# Editing a minibinder against a Paenibacillus DUF1292 protein

The target was a DUF1292 domain-containing protein from Paenibacillus.

Target sequence: METEEEQKQQAIPAEDEEGNFKLLFADKILDVKSEVEDDPDSAAIFYYEDGKTYQYIHSEKAMAQFNEWMESGEDE

Starting binder: SRFMLAGVYLQVASKDVKIYEREGKPKEVGREILSKIRNLIKLLRSISKDEVKLFKKMYPKTLKEVISFLLKSDDEDLRYNGKQLKKVLN

Here is the predicted structure of the unmutated complex.
């Protein structure tokens, strides 16, 4: 079983350009860049397979949506 | 979290390695790999040793493949960063 680690999808909490929470799956991220080159403390920008860009979750709006999702009892 | 982000950089870097080898080692893709591995190393240095241990358990095959590629590269910067990545993983 891969969870053997290598085959397991990893879910990343992110937000779209409107600040709405979206759960991304790491194997569907086509590219990742830092907002400031070589500075991982700057914002991470995810280029996703749906043709859109996302950012690692940080806004109050997206965080509240994520917390509601976590509290709903839906898996993960 | 920096742990999750490191996983993303590693997985994207692994995809770039496949493109690099398939496409005849284009310089642009080589620079992308180097940038992602440098970011990965910085992230791994910034998290706890327990998190690094977990990271190694999560991605053992991908880490082995990427590190092997880096250490065997003709590019000195890729080889150096392969050594640094191996070092930060212990």

All structures and binding changes described here were computed predictions, not laboratory measurements.

## 1. Lys83 to Arg

Changing binder Lys83 to Arg made no appreciable difference in silico. Neither side chain, in helix 5, held a contact with the target. A salt bridge appeared elsewhere, between binder Glu32 and target Lys33, without evident benefit. The starting binder remained the parent sequence, meaning the best design so far and the basis for the next edit.

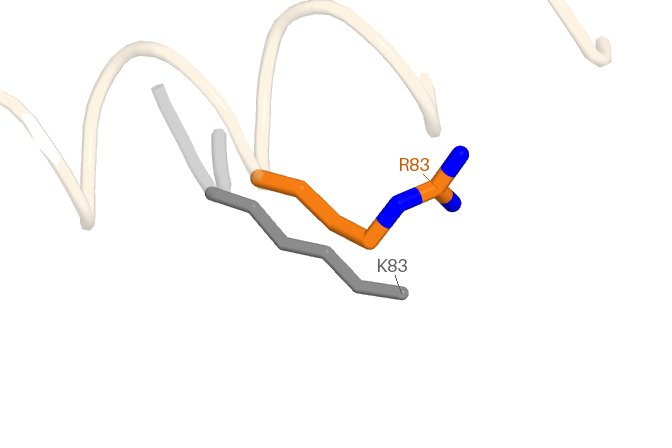
Lys83 to Arg, with the old side chain gray and the new one orange; target residues, otherwise blue, are too distant to appear. Each close-up shows one of several predicted models, with close polar atoms joined by dashes; the text follows the consensus of the predictions, so the two can differ.

## 2. Thr62 to Tyr

Thr62 to Tyr, in binder helix 4, left predicted binding about the same and was not kept. Neither residue engaged the target consistently. Binder Glu32 and Arg38 gained salt bridges to target Lys33 and Asp38, respectively, so extra charge pairs alone did not guarantee an improvement.

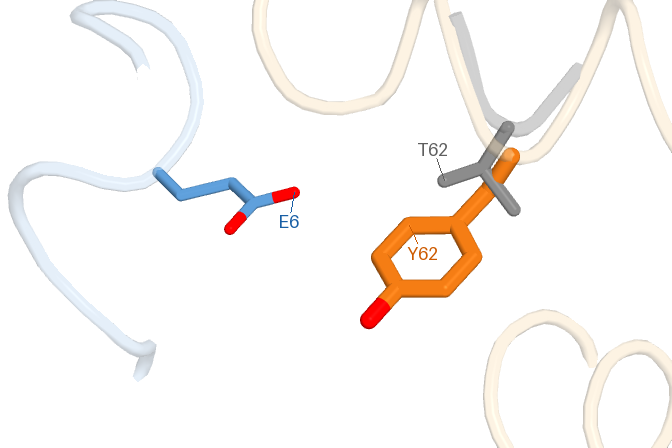
Thr62 to Tyr, beside target Glu6.

## 3. Leu5 to Ala

Editing Leu5 to Ala caused a large predicted loss. From binder helix 1, leucine had rested against Ala44 and Phe46 in a target strand. The alanine candidate could not be placed reliably on the target, which suggested that a methyl group was too small to cover this hydrophobic patch.

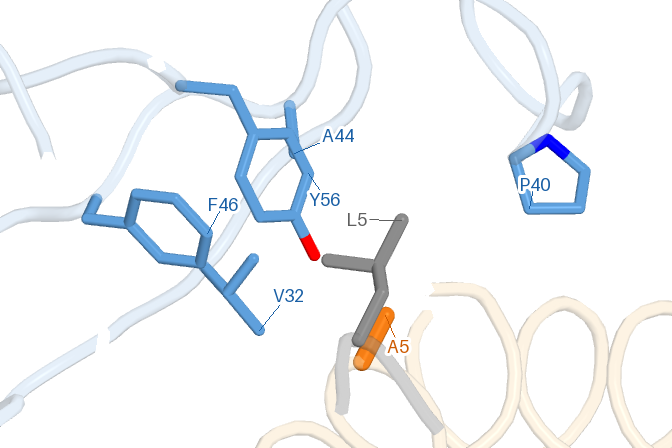
Leu5 to Ala, with target Val32, Pro40, Ala44, Phe46 and Tyr56.

## 4. Asn39 to Glu

The Asn39 to Glu candidate underperformed the parent sequence in silico. Asparagine in binder helix 2 had lain against target Pro40, whereas glutamate left the binding arrangement uncertain. Target Asp38, Asp39 and Asp41 made this loop acidic, so the longer, negatively charged side chain may have been repelled.

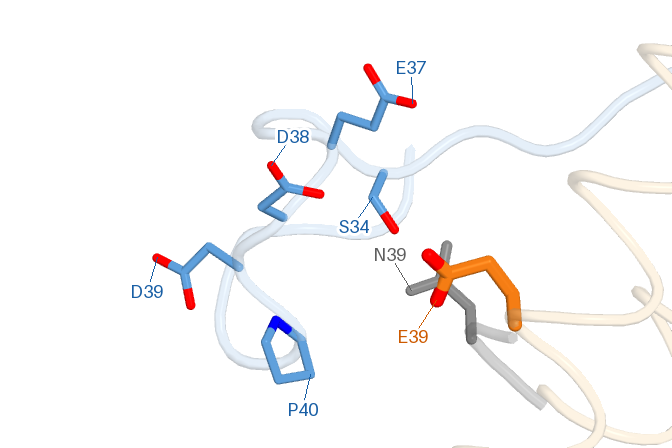
Asn39 to Glu, with target Ser34, Glu37, Asp38, Asp39 and Pro40.

## 5. Ser46 to Lys

Ser46 to Lys produced a predicted gain, and this candidate became the parent sequence. Serine in binder helix 2 had made no lasting target contact, but the longer, positive lysine formed a salt bridge with target Asp41.

Elsewhere, binder Val8 lost its packing against target Ile12, while target Lys33 paired with binder Glu32 and came near the like charge of binder Lys36. Because the Glu32 pairing had appeared earlier without helping, the bridge to the acidic loop was the likelier source of the gain.

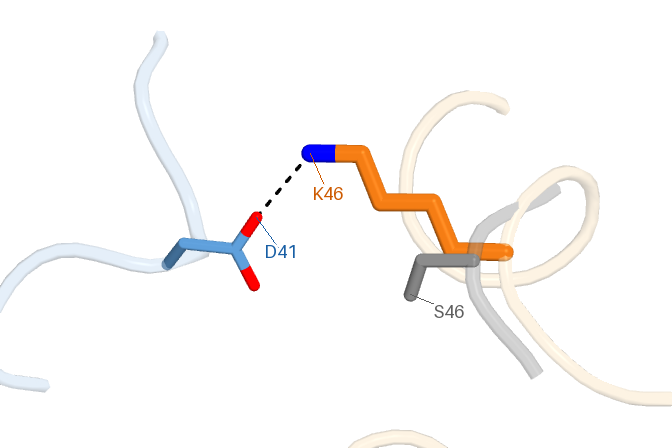
Ser46 to Lys, beside target Asp41.

## 6. Glu28 to Ser

Glu28 to Ser was essentially neutral in silico and was not carried forward. This position in binder helix 2 had no stable target contact before or after, which probably explained why removing its charge mattered little.

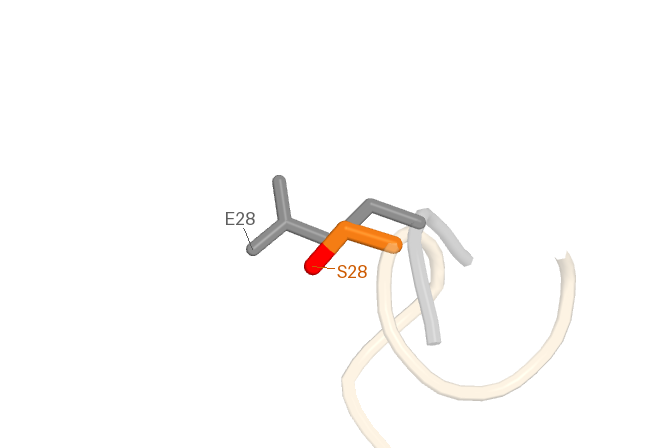
Glu28 to Ser, with no target residue near enough to show.

## 7. Arg2 to Tyr

The edit of Arg2 to Tyr was expected to reduce affinity. Arginine, at the start of binder helix 1, had formed a salt bridge with target Asp41, and tyrosine offered a hydrogen bond instead. A neutral donor apparently served this carboxylate less well, even though binder Val8 regained contact with target Ile12.

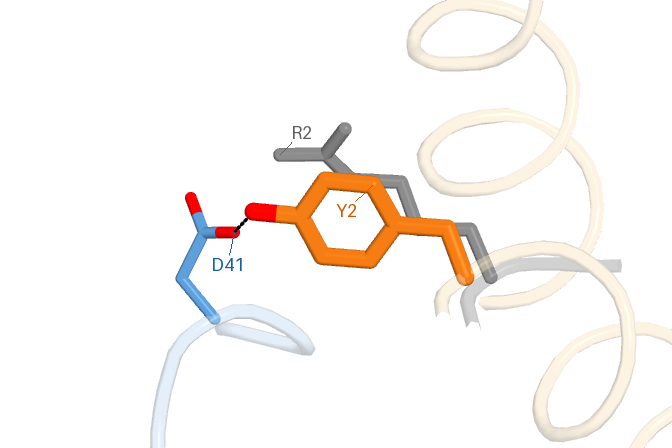
Arg2 to Tyr, beside target Asp41.

## 8. Gln11 to Ile

With Gln11 changed to Ile, the candidate outperformed the parent sequence in silico. Glutamine in binder helix 1 had only grazed target Gln10, Ala26 and Asp27. Isoleucine settled against target Gln7 and Ala26, and its branched hydrocarbon plausibly suited the alanine methyl and the nonpolar stretch of that glutamine. Ile11 joined Lys46 in the parent sequence.

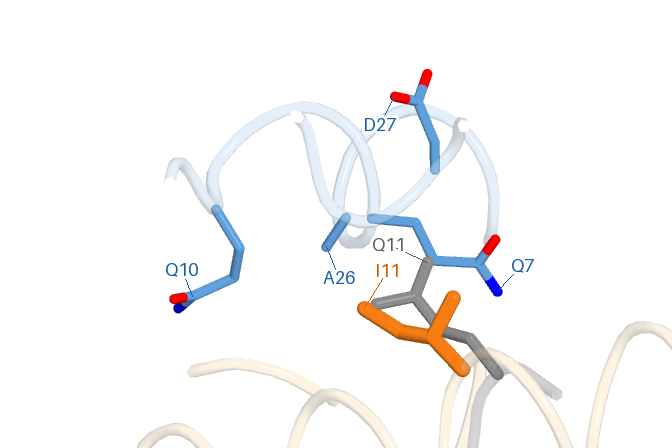
Gln11 to Ile, with target Gln7, Gln10, Ala26 and Asp27.

## 9. Ser1 to Glu

Ser1 to Glu, at the binder's N-terminus, brought a large predicted loss. Serine had made only glancing contact with target Tyr56, while glutamate hydrogen-bonded to it through the backbone. Binder Lys36 also no longer sat close to target Lys33. These contacts did not explain the loss, although adding negative charge against an acidic target may have contributed.

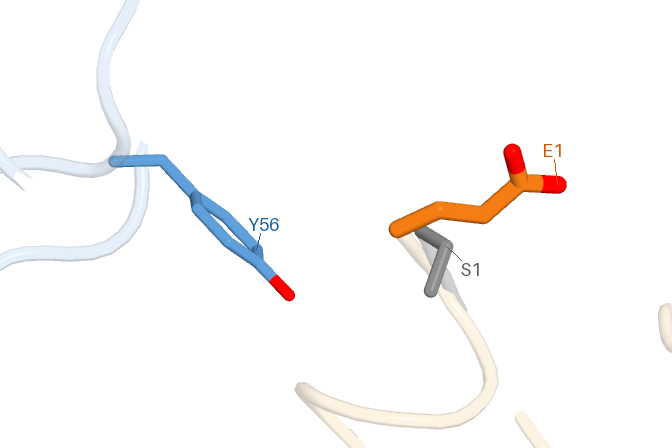
Ser1 to Glu, beside target Tyr56.

## 10. Leu43 to Tyr

The Leu43 to Tyr candidate underperformed by a wide margin in silico. Both residues, in binder helix 2, packed against target Pro40, and tyrosine added a hydrogen bond to its backbone. However, binder Asn39 lost contact with that proline, so the larger ring may have disturbed the fit between helix and loop.

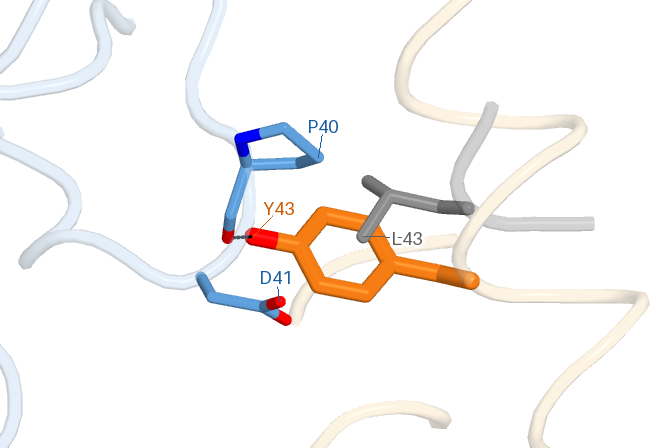
Leu43 to Tyr, with target Pro40 and Asp41.

## 11. Val12 to Gly

Val12 to Gly was expected to reduce affinity sharply. Valine in binder helix 1 had sat against Asp31 and Val32 in a target strand, and with glycine no dependable model of the complex emerged. Removing the side chain probably sacrificed that packing, and glycine's flexibility may also have weakened the helix.

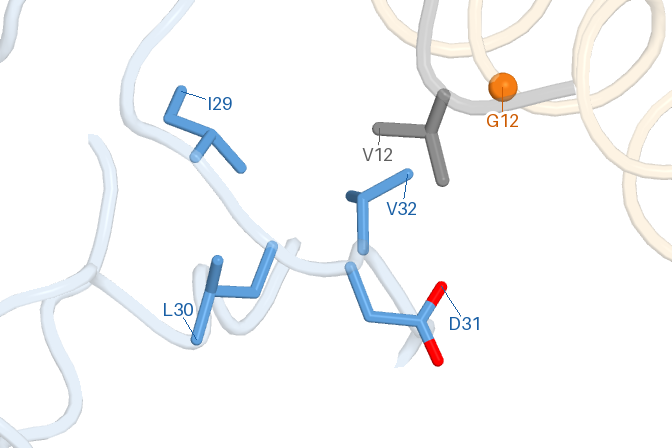
Val12 to Gly, with target Ile29, Leu30, Asp31 and Val32.

## 12. Lys61 to Tyr

Changing Lys61 to Tyr, in binder helix 4, gave a predicted loss. Both residues packed against target Glu2 and Glu6 and made a backbone hydrogen bond to the latter. The unchanged contacts offered no explanation, though lysine's charge may have complemented those glutamates at a distance.

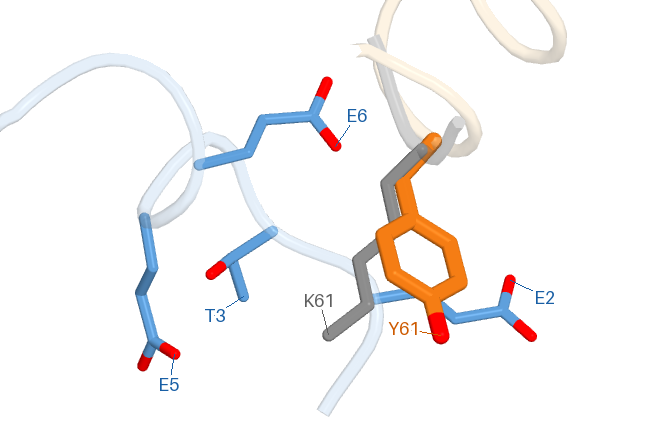
Lys61 to Tyr, with target Glu2, Thr3, Glu5 and Glu6.

## 13. Asn39 to Phe

Asn39 to Phe fell far behind the parent sequence in silico. The binder's asparagine had touched target Pro40, while phenylalanine spread across target Ser34, Asp38 and Asp39 as well. Covering polar groups with a ring that could not replace their hydrogen bonds to water may have been costly. Together with the glutamate candidate, this suggested a preference for a small, neutral, polar residue.

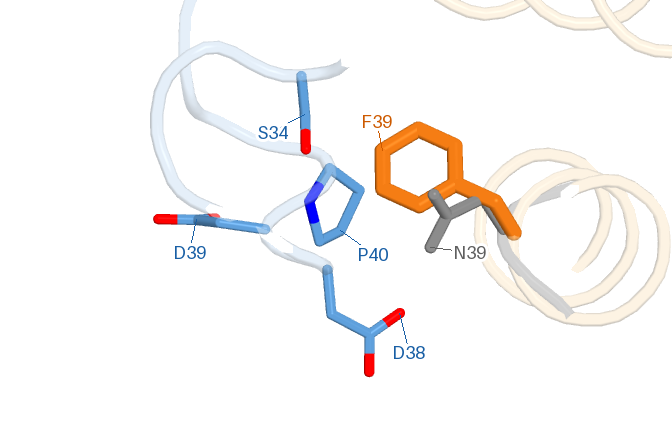
Asn39 to Phe, with target Ser34, Asp38, Asp39 and Pro40.

## 14. Lys36 to Arg

Lys36 to Arg, in binder helix 2, led to a large predicted loss. Arginine kept the salt bridge to target Asp31 and the packing against target Val32, adding a hydrogen bond to the valine's backbone. Binder Leu5 gained contact with target Tyr56, but binder Glu32 lost its bridge to target Lys33. That bridge had seemed unimportant earlier, so the cause was unclear; the broader guanidinium group may have fitted poorly.

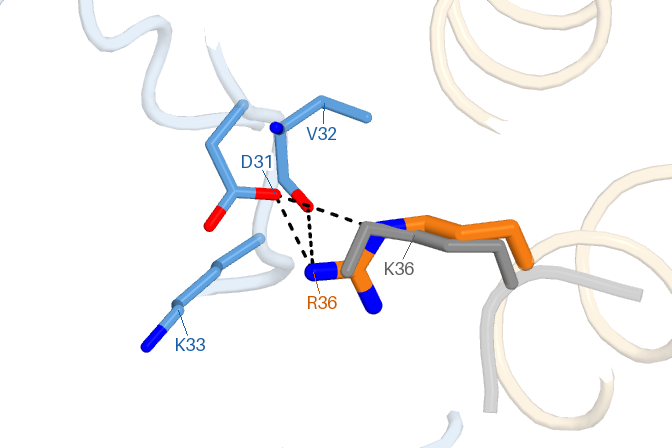
Lys36 to Arg, with target Asp31, Val32 and Lys33.

## 15. Leu43 to Phe

Editing Leu43 to Phe was expected to reduce affinity greatly. Phenylalanine still met target Pro40, but binder Asn39 lost its contact there, and binder Lys42 lost its hydrogen bond to the target Asp38 backbone. Both aromatic edits had now disrupted neighbouring contacts, pointing to ring bulk rather than tyrosine's hydroxyl as the problem.

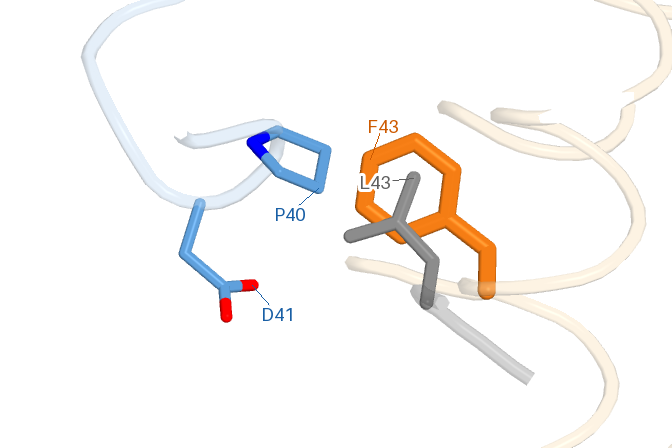
Leu43 to Phe, with target Pro40 and Asp41.

## 16. Met4 to Arg

The Met4 to Arg candidate underperformed in silico. Methionine in binder helix 1 had packed against target Ile12, whereas arginine hydrogen-bonded to the target Ala11 backbone. Binder Ile11 shifted from target Gln7 to Lys8, and binder Met58 and Thr62 picked up target Gln7 and Lys8, respectively. These new contacts apparently failed to make up for the lost packing.

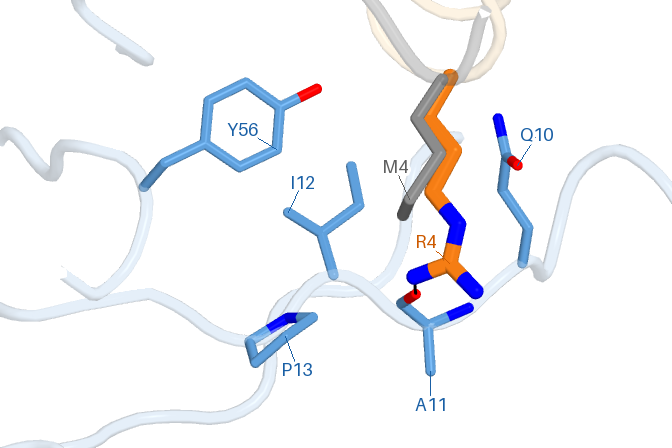
Met4 to Arg, with target Gln10, Ala11, Ile12, Pro13 and Tyr56.

## 17. Ile11 to Thr

Ile11 to Thr resulted in a steep predicted loss. Where the binder's isoleucine had pressed against target Gln7 and Ala26, threonine merely brushed target Ala26 and Asp27. A new backbone hydrogen bond from binder Ser1 to target Tyr56 did not compensate. Since glutamine had also trailed isoleucine, this site seemed to reward nonpolar bulk.

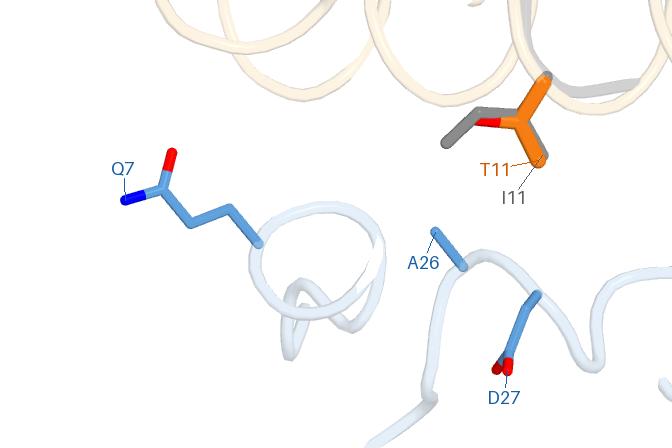
Ile11 to Thr, with target Gln7, Ala26 and Asp27.

## 18. Arg2 to Gly

Changing Arg2 to Gly lowered predicted affinity. The salt bridge to target Asp41 vanished, and glycine made no steady contact of its own. Elsewhere, binder Ser1 gained a backbone hydrogen bond to target Tyr56, binder Lys36 parted from target Lys33, and binder Asp16 approached the like-charged target Asp31. As with tyrosine, the missing positive charge was the simplest explanation.

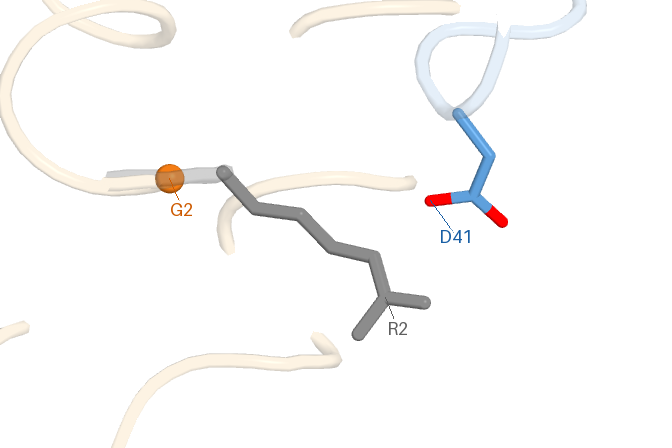
Arg2 to Gly, beside target Asp41.

## 19. Tyr59 to Asn

Tyr59 to Asn, in a binder loop, heavily underperformed the parent sequence in silico. Tyrosine had hydrogen-bonded to target Gln10, while asparagine only skimmed target Gln7 and was probably too short to span the gap. The backbone hydrogen bond between binder Ser1 and target Tyr56 again appeared without rescuing the candidate.

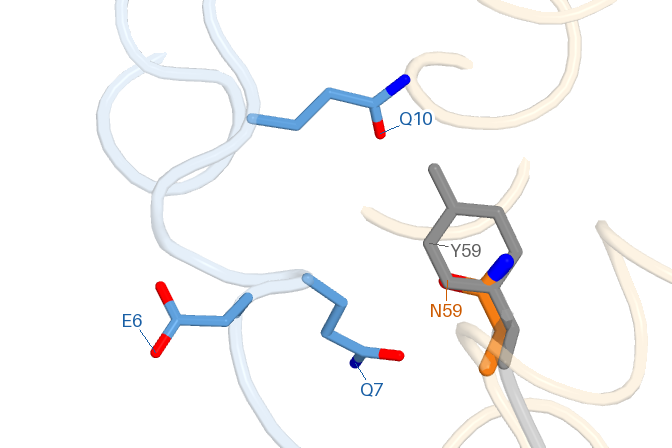
Tyr59 to Asn, with target Glu6, Gln7 and Gln10.

## What the predictions favored

The best design carried Ser46 to Lys and Gln11 to Ile. It far outperformed the starting binder in silico, and its interface was modelled with confidence.

Final binder: SRFMLAGVYLIVASKDVKIYEREGKPKEVGREILSKIRNLIKLLRKISKDEVKLFKKMYPKTLKEVISFLLKSDDEDLRYNGKQLKKVLN

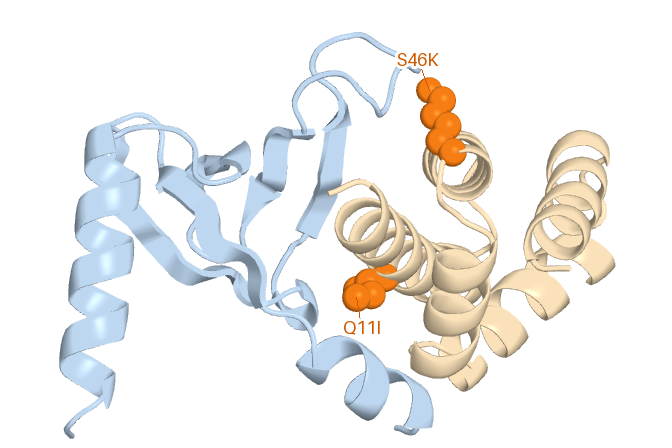
The final complex, with the target pale blue, the binder pale orange, and binder Ile11 and Lys46 as orange spheres.

Along binder helix 1, the predictions favored nonpolar side chains: Met4 against target Ile12, Leu5 against target Ala44 and Phe46, Ile11 against target Gln7 and Ala26, and Val12 against target Asp31 and Val32.

Around that core, they favored positive charges facing acidic residues, with binder Arg2 and Lys46 at target Asp41, binder Lys36 at target Asp31, and probably binder Lys61 near target Glu2 and Glu6. Target Pro40 was best served by the binder's compact Asn39 and aliphatic Leu43, and target Gln10 by the long reach of binder Tyr59.

In the binder, the predictions argued against shrinking the hydrophobic residues or making them polar, shortening Tyr59, removing the charge at positions 2 or 61, adding glutamate at 1 or 39, and placing aromatic rings at 39 or 43. At position 36, positive charge alone was not enough, and they clearly preferred lysine to arginine.